# Fitting a nanobody to a winged helix-turn-helix regulator

A binder at this site had to cover tryptophan, leucine and proline side chains while accommodating the lysine, arginine and glutamates among them. Burying nonpolar surface is generally favorable, but taking a charge out of water without a partner is costly. The site spanned helical and loop residues of a winged helix-turn-helix transcriptional regulator from Streptomyces atriruber.

Target: MTRSRAQDPNVCGVTAAIAVIDGKWKTALLWPLESGPCRPGEMLRLLPGLTEKVLTQALREMEADGLVHREVYDVRPLKTVYSLTDFGRDLCAALAPLSDWGHRRLDRMAEDRDESSSRTAS

Starting nanobody: QVQLQESGGGLVQAGGSLRLSCAASGRTESIVTMAWFRQTPGKEREFVAAIILPMGLPLYADSVKGRLTISRGNAKNTVSLQMNVLKPDDTAVYYCAATTKEGGEATRYWGQGTQVTVSS

This is the structural model for those sequences.
């Protein structure tokens, strides 16, 4: 489960960015958090299929990478809320054009599968 | 308030394909996730697939990975579920869901459901 995070002096910025979003759940969590602070139960509701175990591990890693901030409110029962740091929000902004490019790739893949049945314009 | 309209259900032979569609209307700007769930009689609704908006990131239940594909539809606030190599076990009512996030609350809205029946 744990991946190596050793720094390589020849690592480029793209490779460094990919390392912090490795795994589908971290990118999945960025978007709800960009819309505002979230409690763990809220994230589970927003992301069907996500378990508490996977969520806890992903949030711990994102906090260690400086992407999220964990706030514990002094109330009973204790209330924990996660939010993006400024660094986390910068990452979300950097991912937007990459997401657009990815959507175009998915459209091309779908068109290629359907294109065999397309008719030539006469 | 968010309203959801499913379409595309029906009867299909095993091994066949169907494409379900769901359109959201109303207060859609706060939608974070659109998803498909399914339910067989006597069982709880089961998560099938979701898409996180606006990024379009898909999520799948392990039980359907590789056979079902969720994607954004051509129309605004529309999602599709492409269902391939259907099995009789896929027979269920399929529900579209949208989850909004407003003021620190996440609220899930449900469509009316569309029946998918896979004959052997």
């Amino acid at each position: 489960m744990t991946r190596s995070r050793a720094q390589d002096p020849n690592v480029c910025g793209v490779t460094a960015a990919i390392a912090v979003i490795d795994g589908k759940w971290k990118t999945a969590l960025l978007w709800p958090l960009e819309s505002g602070p979230c409690r763990p139960g809220e994230m589970l509701r927003l992301l069907p299929g996500l378990t508490e175990k996977v969520l806890t591990q992903a949030l711990r890693e994102m906090e260690a990478d400086g992407l999220v901030h964990r706030e514990v409110y002094d109330v009973r029962p204790l209330k924990t809320v996660y939010s993006l740091t400024d660094f986390g929000r910068d990452l979300c902004a950097a991912l937007a054009p990459l997401s657009d490019w990815g959507h175009r790739r998915l459209d091309r893949m779908a068109e290629d599968r359907d294109e065999s049945s397309s008719r030539t314009a006469s | 308030q968010v309203q959801l309209q499913e379409s595309g259900g029906g009867l299909v032979q095993a091994g066949g394909s169907l494409r379900l569609s769901c359109a959201a209307s109303g207060r859609t700007e706060s939608i974070v996730t659109m998803a498909w769930f399914r339910q067989t009689p006597g069982k709880e609704r089961e998560f099938v697939a979701a898409i996180i908006l606006p990024m379009g990131l898909p999520l799948y239940a392990d039980s359907v990975k590789g056979r079902l594909t969720i994607s954004r539809g051509n129309a605004k606030n529309t999602v599709s579920l492409q269902m391939n190599v259907l099995k009789p076990d896929d027979t269920a009512v399929y529900y579209c869901a949208a989850t909004t996030k407003e003021g620190g609350e996440a609220t899930r809205y449900w469509g009316q459901g569309t029946q998918v029946t896979v004959s052997s």

All structures and effects were computed, not measured, and rest on how a modelled interface was rated. Numbering is sequential along each chain and follows no antibody scheme. Each nanobody mutant was made from, and compared with, the best design so far, called the template.

## G56L and T99N

With G56L and T99N, predicted affinity stayed about level, and the template was kept. In CDR2, Leu56 rested against target His103, which glycine had only grazed. In CDR3, Asn99 met target Leu46 as threonine had, leaving a polar side chain against a nonpolar one. Binder Met55 gained contact with target Thr27, but binder Lys65 came near target Lys24, a possible offsetting repulsion.

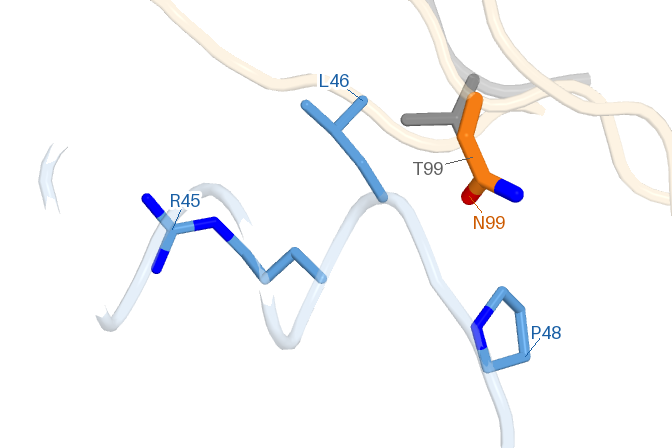
T99N beside target Arg45, Leu46 and Pro48, with the old side chain gray, the new one orange and target residues blue. These views use one predicted model apiece and draw its polar contacts as dashes; the text goes by what most predictions agree on, which may be fewer bonds.

## A106P and R108E

Predicted affinity fell with the CDR3 substitutions A106P and R108E, which were dropped. Pro106 kept alanine's contacts with target Glu42 and Leu46 but lost Arg45, and Glu108 gave up arginine's hydrogen bond to that residue's backbone. Binder Glu105 gained a salt bridge to target Arg45, but its backbone hydrogen bond to target Glu42 gave way to a close approach of like charges. The losses apparently outweighed the new bridge.

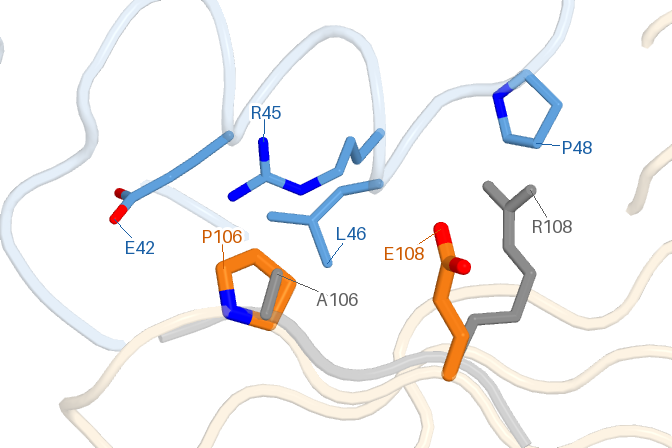
A106P and R108E with target Glu42, Arg45, Leu46 and Pro48.

## T99V and A106I

Predicted affinity rose with T99V and A106I, and this CDR3 mutant became the template. Val99, with a methyl in place of threonine's hydroxyl, reached target Pro48 as well as Leu46. Ile106 met the same target residues as alanine (Glu42, Arg45 and Leu46), probably covering more of their hydrocarbon surface.

Binder Thr33 and Ala35 also gained target Pro48, while binder Val32 exchanged target Leu46 for Trp31. Binder Lys101 lost contact with target Cys38 and its hydrogen bond to the target's Pro37 backbone. Better nonpolar burial plausibly explained the rise, though neither substitution was tested alone.

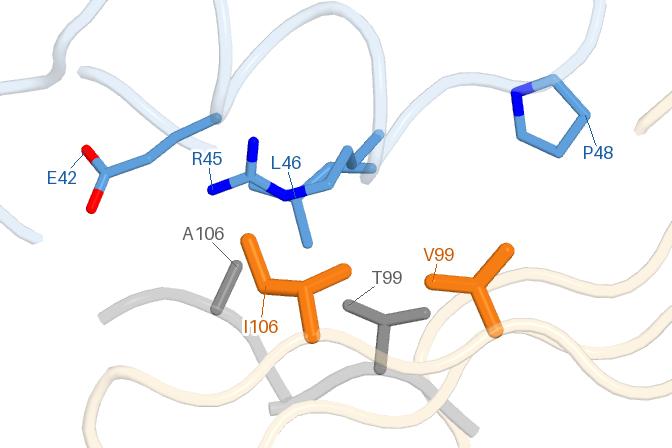
T99V and A106I against target Glu42, Arg45, Leu46 and Pro48.

## V32F and L59R

The V32F and L59R mutant fell in predicted affinity and was set aside. In CDR1, Phe32 added target Pro32 and Leu46 to valine's contact with Trp31. In CDR2, Leu59 had lain across target Lys24, Trp25 and Ala28, whereas Arg59 kept Trp25, hydrogen-bonded to the Lys24 backbone and lost Ala28. Binder Arg108 also left target Pro48, which it touched in the template. The lost packing may have mattered more than the additions.

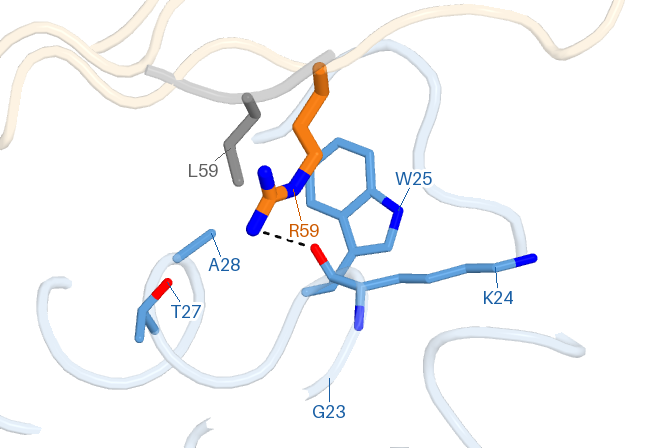
L59R near target Lys24, Trp25, Thr27 and Ala28.

## L59S and I106W

Predicted affinity fell sharply with L59S and I106W, so the template stood. The mutant could not be placed reliably on the target, leaving its contacts unknown. Serine may have been too small and polar to replace Leu59 on target Lys24, Trp25 and Ala28, or tryptophan too bulky to replace Ile106 on target Glu42, Arg45 and Leu46.

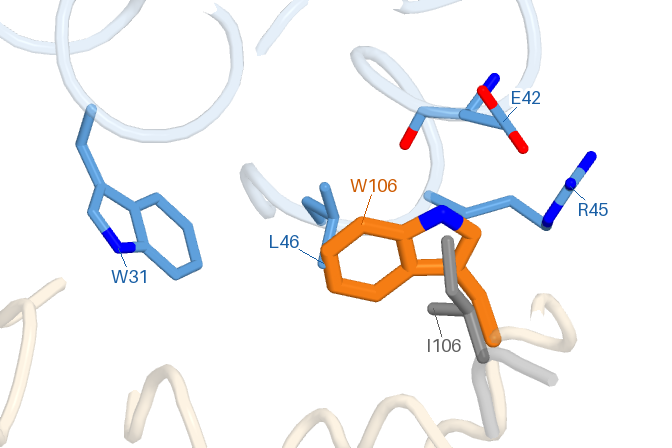
I106W laid onto the template's pose, with target Trp31, Glu42, Arg45 and Leu46.

## G56F and L59V

G56F and L59V left predicted affinity essentially unchanged and were not adopted. Phe56 made fuller contact with target His103 than glycine had, with no net benefit, as with leucine earlier. Val59 held target Lys24 and Trp25 but lost Ala28. A shorter aliphatic side chain therefore seemed tolerable, unless the two substitutions offset each other.

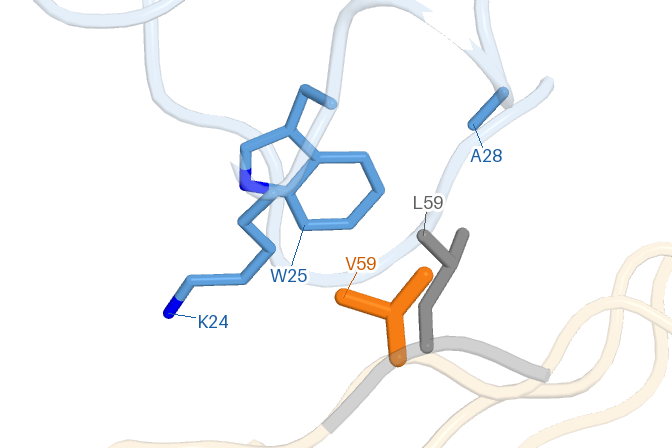
L59V beside target Lys24, Trp25 and Ala28.

## T33V and L57M

T33V and L57M brought a rise in predicted affinity, and both were carried forward. In CDR1, Val33 gave up threonine's hydrogen bond to the backbone of target Leu46, kept Pro48 and gained Trp31. A buried hydrogen bond may do little more than repay its cost in lost water, so a nonpolar group may have suited this spot better. In CDR2, Met57 covered target Thr27 and Ala28 as leucine had, and its share of the gain was unresolved.

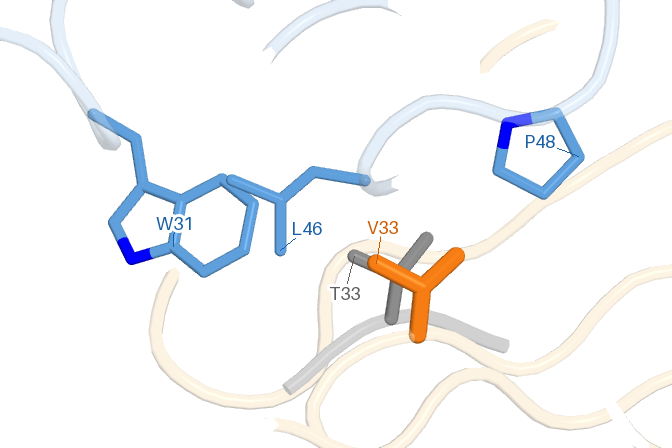
T33V among target Trp31, Leu46 and Pro48.

## A50F and I106Y

A large fall in predicted affinity followed A50F and I106Y, and neither was kept. In CDR2, Ala50 had only brushed target Pro48, whereas Phe50 pressed against Trp25, Ala28, Leu47 and Pro48. Tyr106 retained target Glu42 and Leu46 but lost Arg45. Binder Ile52, Leu59 and Lys101 lost target Leu47, Ala28 and Leu46, respectively, suggesting that one or both rings disturbed the surrounding fit.

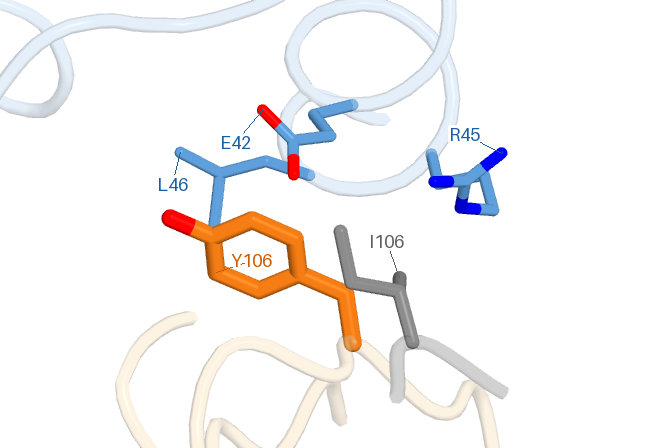
I106Y with target Glu42, Arg45 and Leu46.

## L59F and I106F

With L59F and I106F, predicted affinity fell steeply, and the template remained. No dependable model showed whether the rings could replace Leu59 around target Trp25 or Ile106 around target Leu46. Both substitutions preserved nonpolar character, so size or shape was the likelier difficulty.

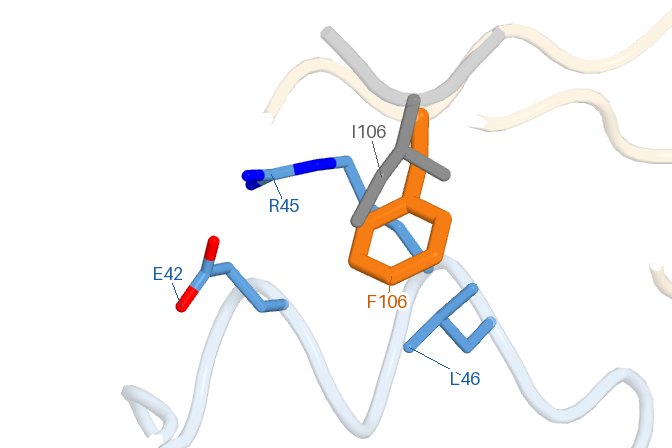
I106F superimposed on the template's pose beside target Glu42, Arg45 and Leu46.

## A35W, P54I and R108Y

The mutant carrying A35W, P54I and R108Y fell far in predicted affinity and was discarded. In the template, Ala35 of CDR1 and Arg108 of CDR3 touched target Pro48, and Pro54 of CDR2 touched target Trp31. Tryptophan in an alanine's space could have crowded the interface, but the mutant's placement was too uncertain to tell.

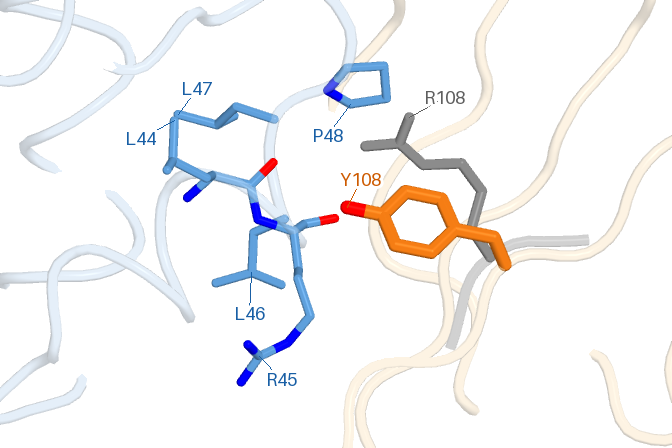
R108Y laid onto the template's pose near target Leu44, Arg45, Leu46, Leu47 and Pro48.

## V32F, V33A and I52F

Predicted affinity fell heavily with V32F, V33A and I52F, and none was retained. All three original side chains had met target Trp31, with Val33 also on target Pro48 and CDR2's Ile52 on target Ala28 and Leu47. Enlarging two and shrinking the third may have spoiled that fit, although no reliable complex emerged to show it.

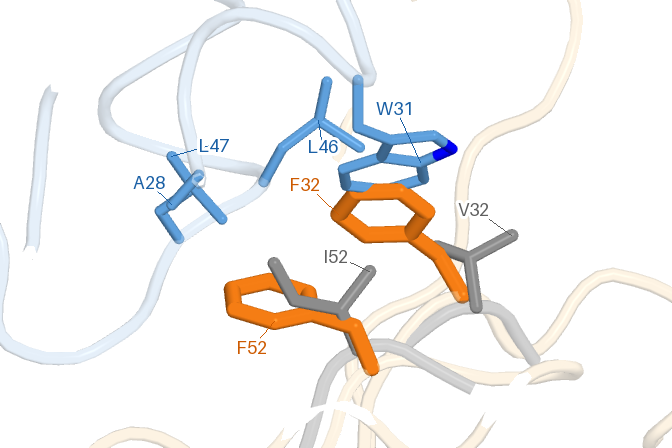
V32F and I52F overlaid on the template's pose, with target Ala28, Trp31, Leu46 and Leu47.

## A35N and L59F

A35N and L59F produced a large fall in predicted affinity, leaving the template in place. The new contacts could not be assigned with confidence. Asparagine brought a larger, polar group to a position facing target Pro48, and phenylalanine brought a rigid ring where leucine had fitted target Lys24, Trp25 and Ala28. Either could have been responsible.

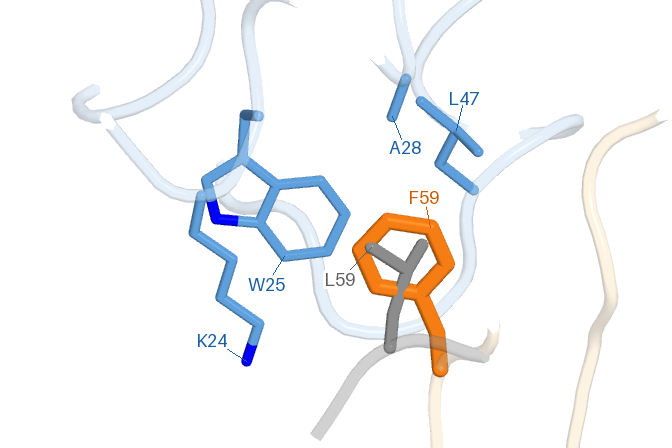
L59F with target Lys24, Trp25, Ala28 and Leu47.

## L59G and I106V

For L59G and I106V, predicted affinity fell sharply, and the pair was dropped. The modelled arrangement was again unreliable. Glycine removed the side chain that had covered target Trp25 and its neighbors, while valine trimmed the one against target Glu42, Arg45 and Leu46. The first was the more drastic chemical change, but the effects were not separated.

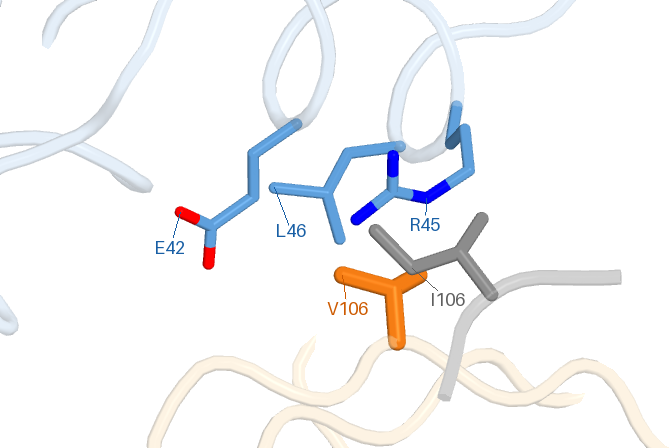
I106V beside target Glu42, Arg45 and Leu46.

## I31V, M55K and G104D

With I31V, M55K and G104D, predicted affinity rose, and all three entered the template. In CDR2, Lys55 preserved methionine's contact with target Trp31 and added a salt bridge to target Glu34. Lysine suits such a boundary because its hydrocarbon stem can lie on a ring while its tip reaches an acid.

That bridge was the likeliest source of the gain, though it was not isolated. Binder position 31 in CDR1 had no lasting target contact before or after, and Asp104 in CDR3 put a like charge near target Glu42, which glycine had only skimmed.

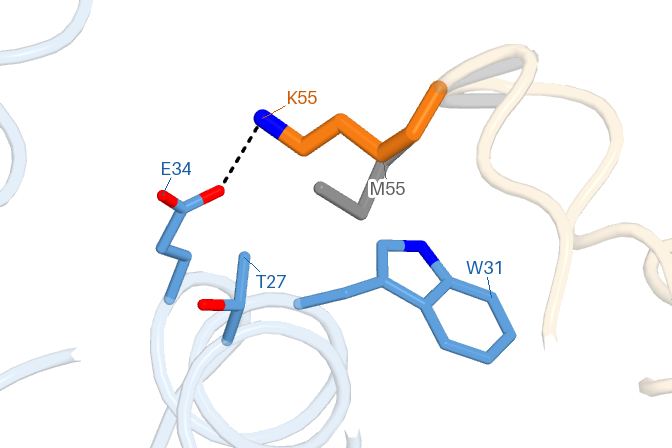
M55K with target Thr27, Trp31 and Glu34.

## V33I and R108K

Predicted affinity fell steeply with V33I and R108K, so neither was adopted. Ile33 added target Leu46 and Leu47 to valine's contacts with Trp31 and Pro48, while Lys108 lost arginine's hold on target Pro48. Binder Ala35, Ile52 and Pro54 parted from target Pro48, Leu47 and Trp31, respectively. The extra carbon at binder position 33 may have overfilled a tight space, and losing the arginine may also have contributed.

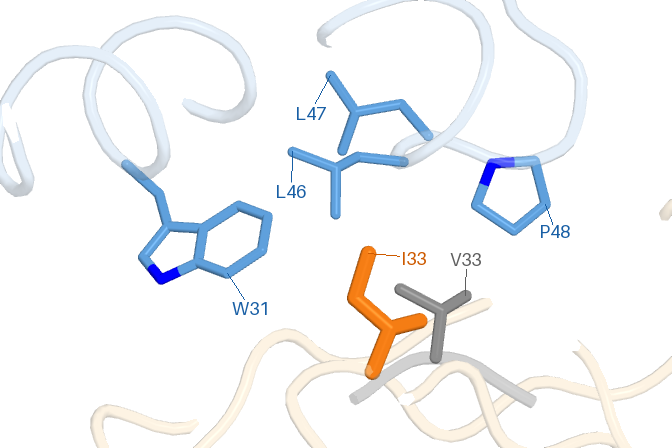
V33I among target Trp31, Leu46, Leu47 and Pro48.

## E29D, P54S and R108M

Predicted affinity held roughly steady with E29D, P54S and R108M, and the template was retained. Neither acid at CDR1 position 29 engaged the target consistently. Ser54 only grazed target Trp31, where proline had rested, while Met108 maintained arginine's contact with target Pro48. Packing may thus have mattered more than charge at binder position 108.

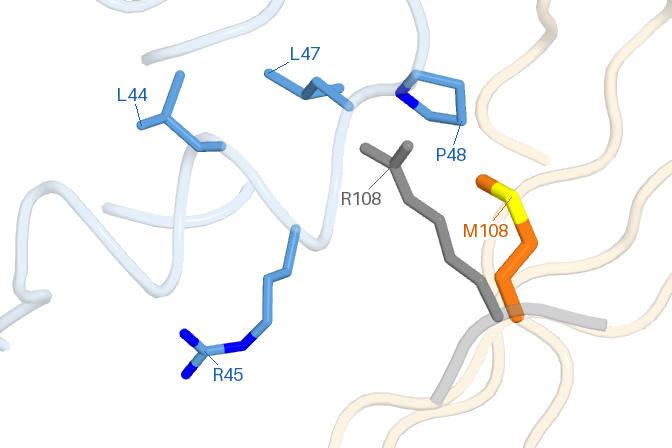
R108M near target Leu44, Arg45, Leu47 and Pro48.

## The resulting design

The best design combined I31V, T33V, M55K, L57M, T99V, G104D and A106I. Its predicted affinity was far above that of the starting nanobody, and its interface was modelled with confidence.

Final nanobody: QVQLQESGGGLVQAGGSLRLSCAASGRTESVVVMAWFRQTPGKEREFVAAIILPKGMPLYADSVKGRLTISRGNAKNTVSLQMNVLKPDDTAVYYCAAVTKEGDEITRYWGQGTQVTVSS

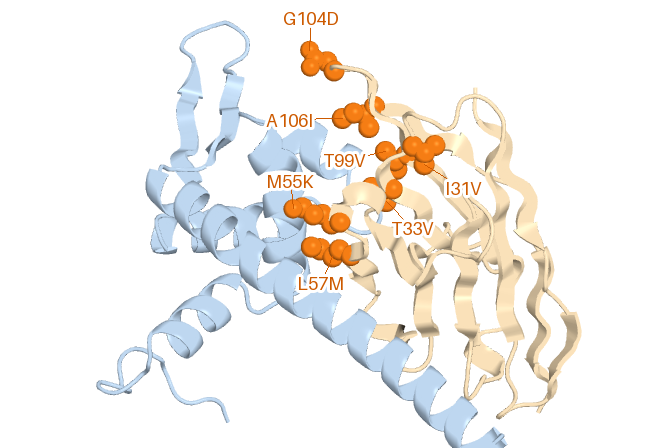
The whole final complex, with the target pale blue, the binder pale orange and the side chains that differ from the start as orange spheres.

## What this target wants from a binder

The predictions favored closely fitted aliphatic side chains over target Trp31, Leu46 and Pro48. Binder Val32, Val33, Ile52, Val99 and Ile106 supplied these, while Ala35, Arg108 and framework Phe37 and Phe47 further enclosed the target proline. Binder Met57 and Leu59 covered the helix around target Trp25 and Ala28. Valine appeared tolerable at binder position 59, as did methionine at 108.

Around this core, the favored design paired binder Lys55 with target Glu34. Target Lys24 received a salt bridge from framework Asp62 and a hydrogen bond from the backbone of framework Tyr60.

The predictions disfavored mutants with aromatic rings at binder positions 32, 35, 50, 52, 59, 106 or 108, with glycine or a polar residue at 59, with asparagine at 35, or with alanine or isoleucine replacing Val33. These substitutions all came in combinations, so each warning is tentative. Overall, the predictions favored side chains sized to fit alongside their neighbors over larger ones that merely touched more of the target.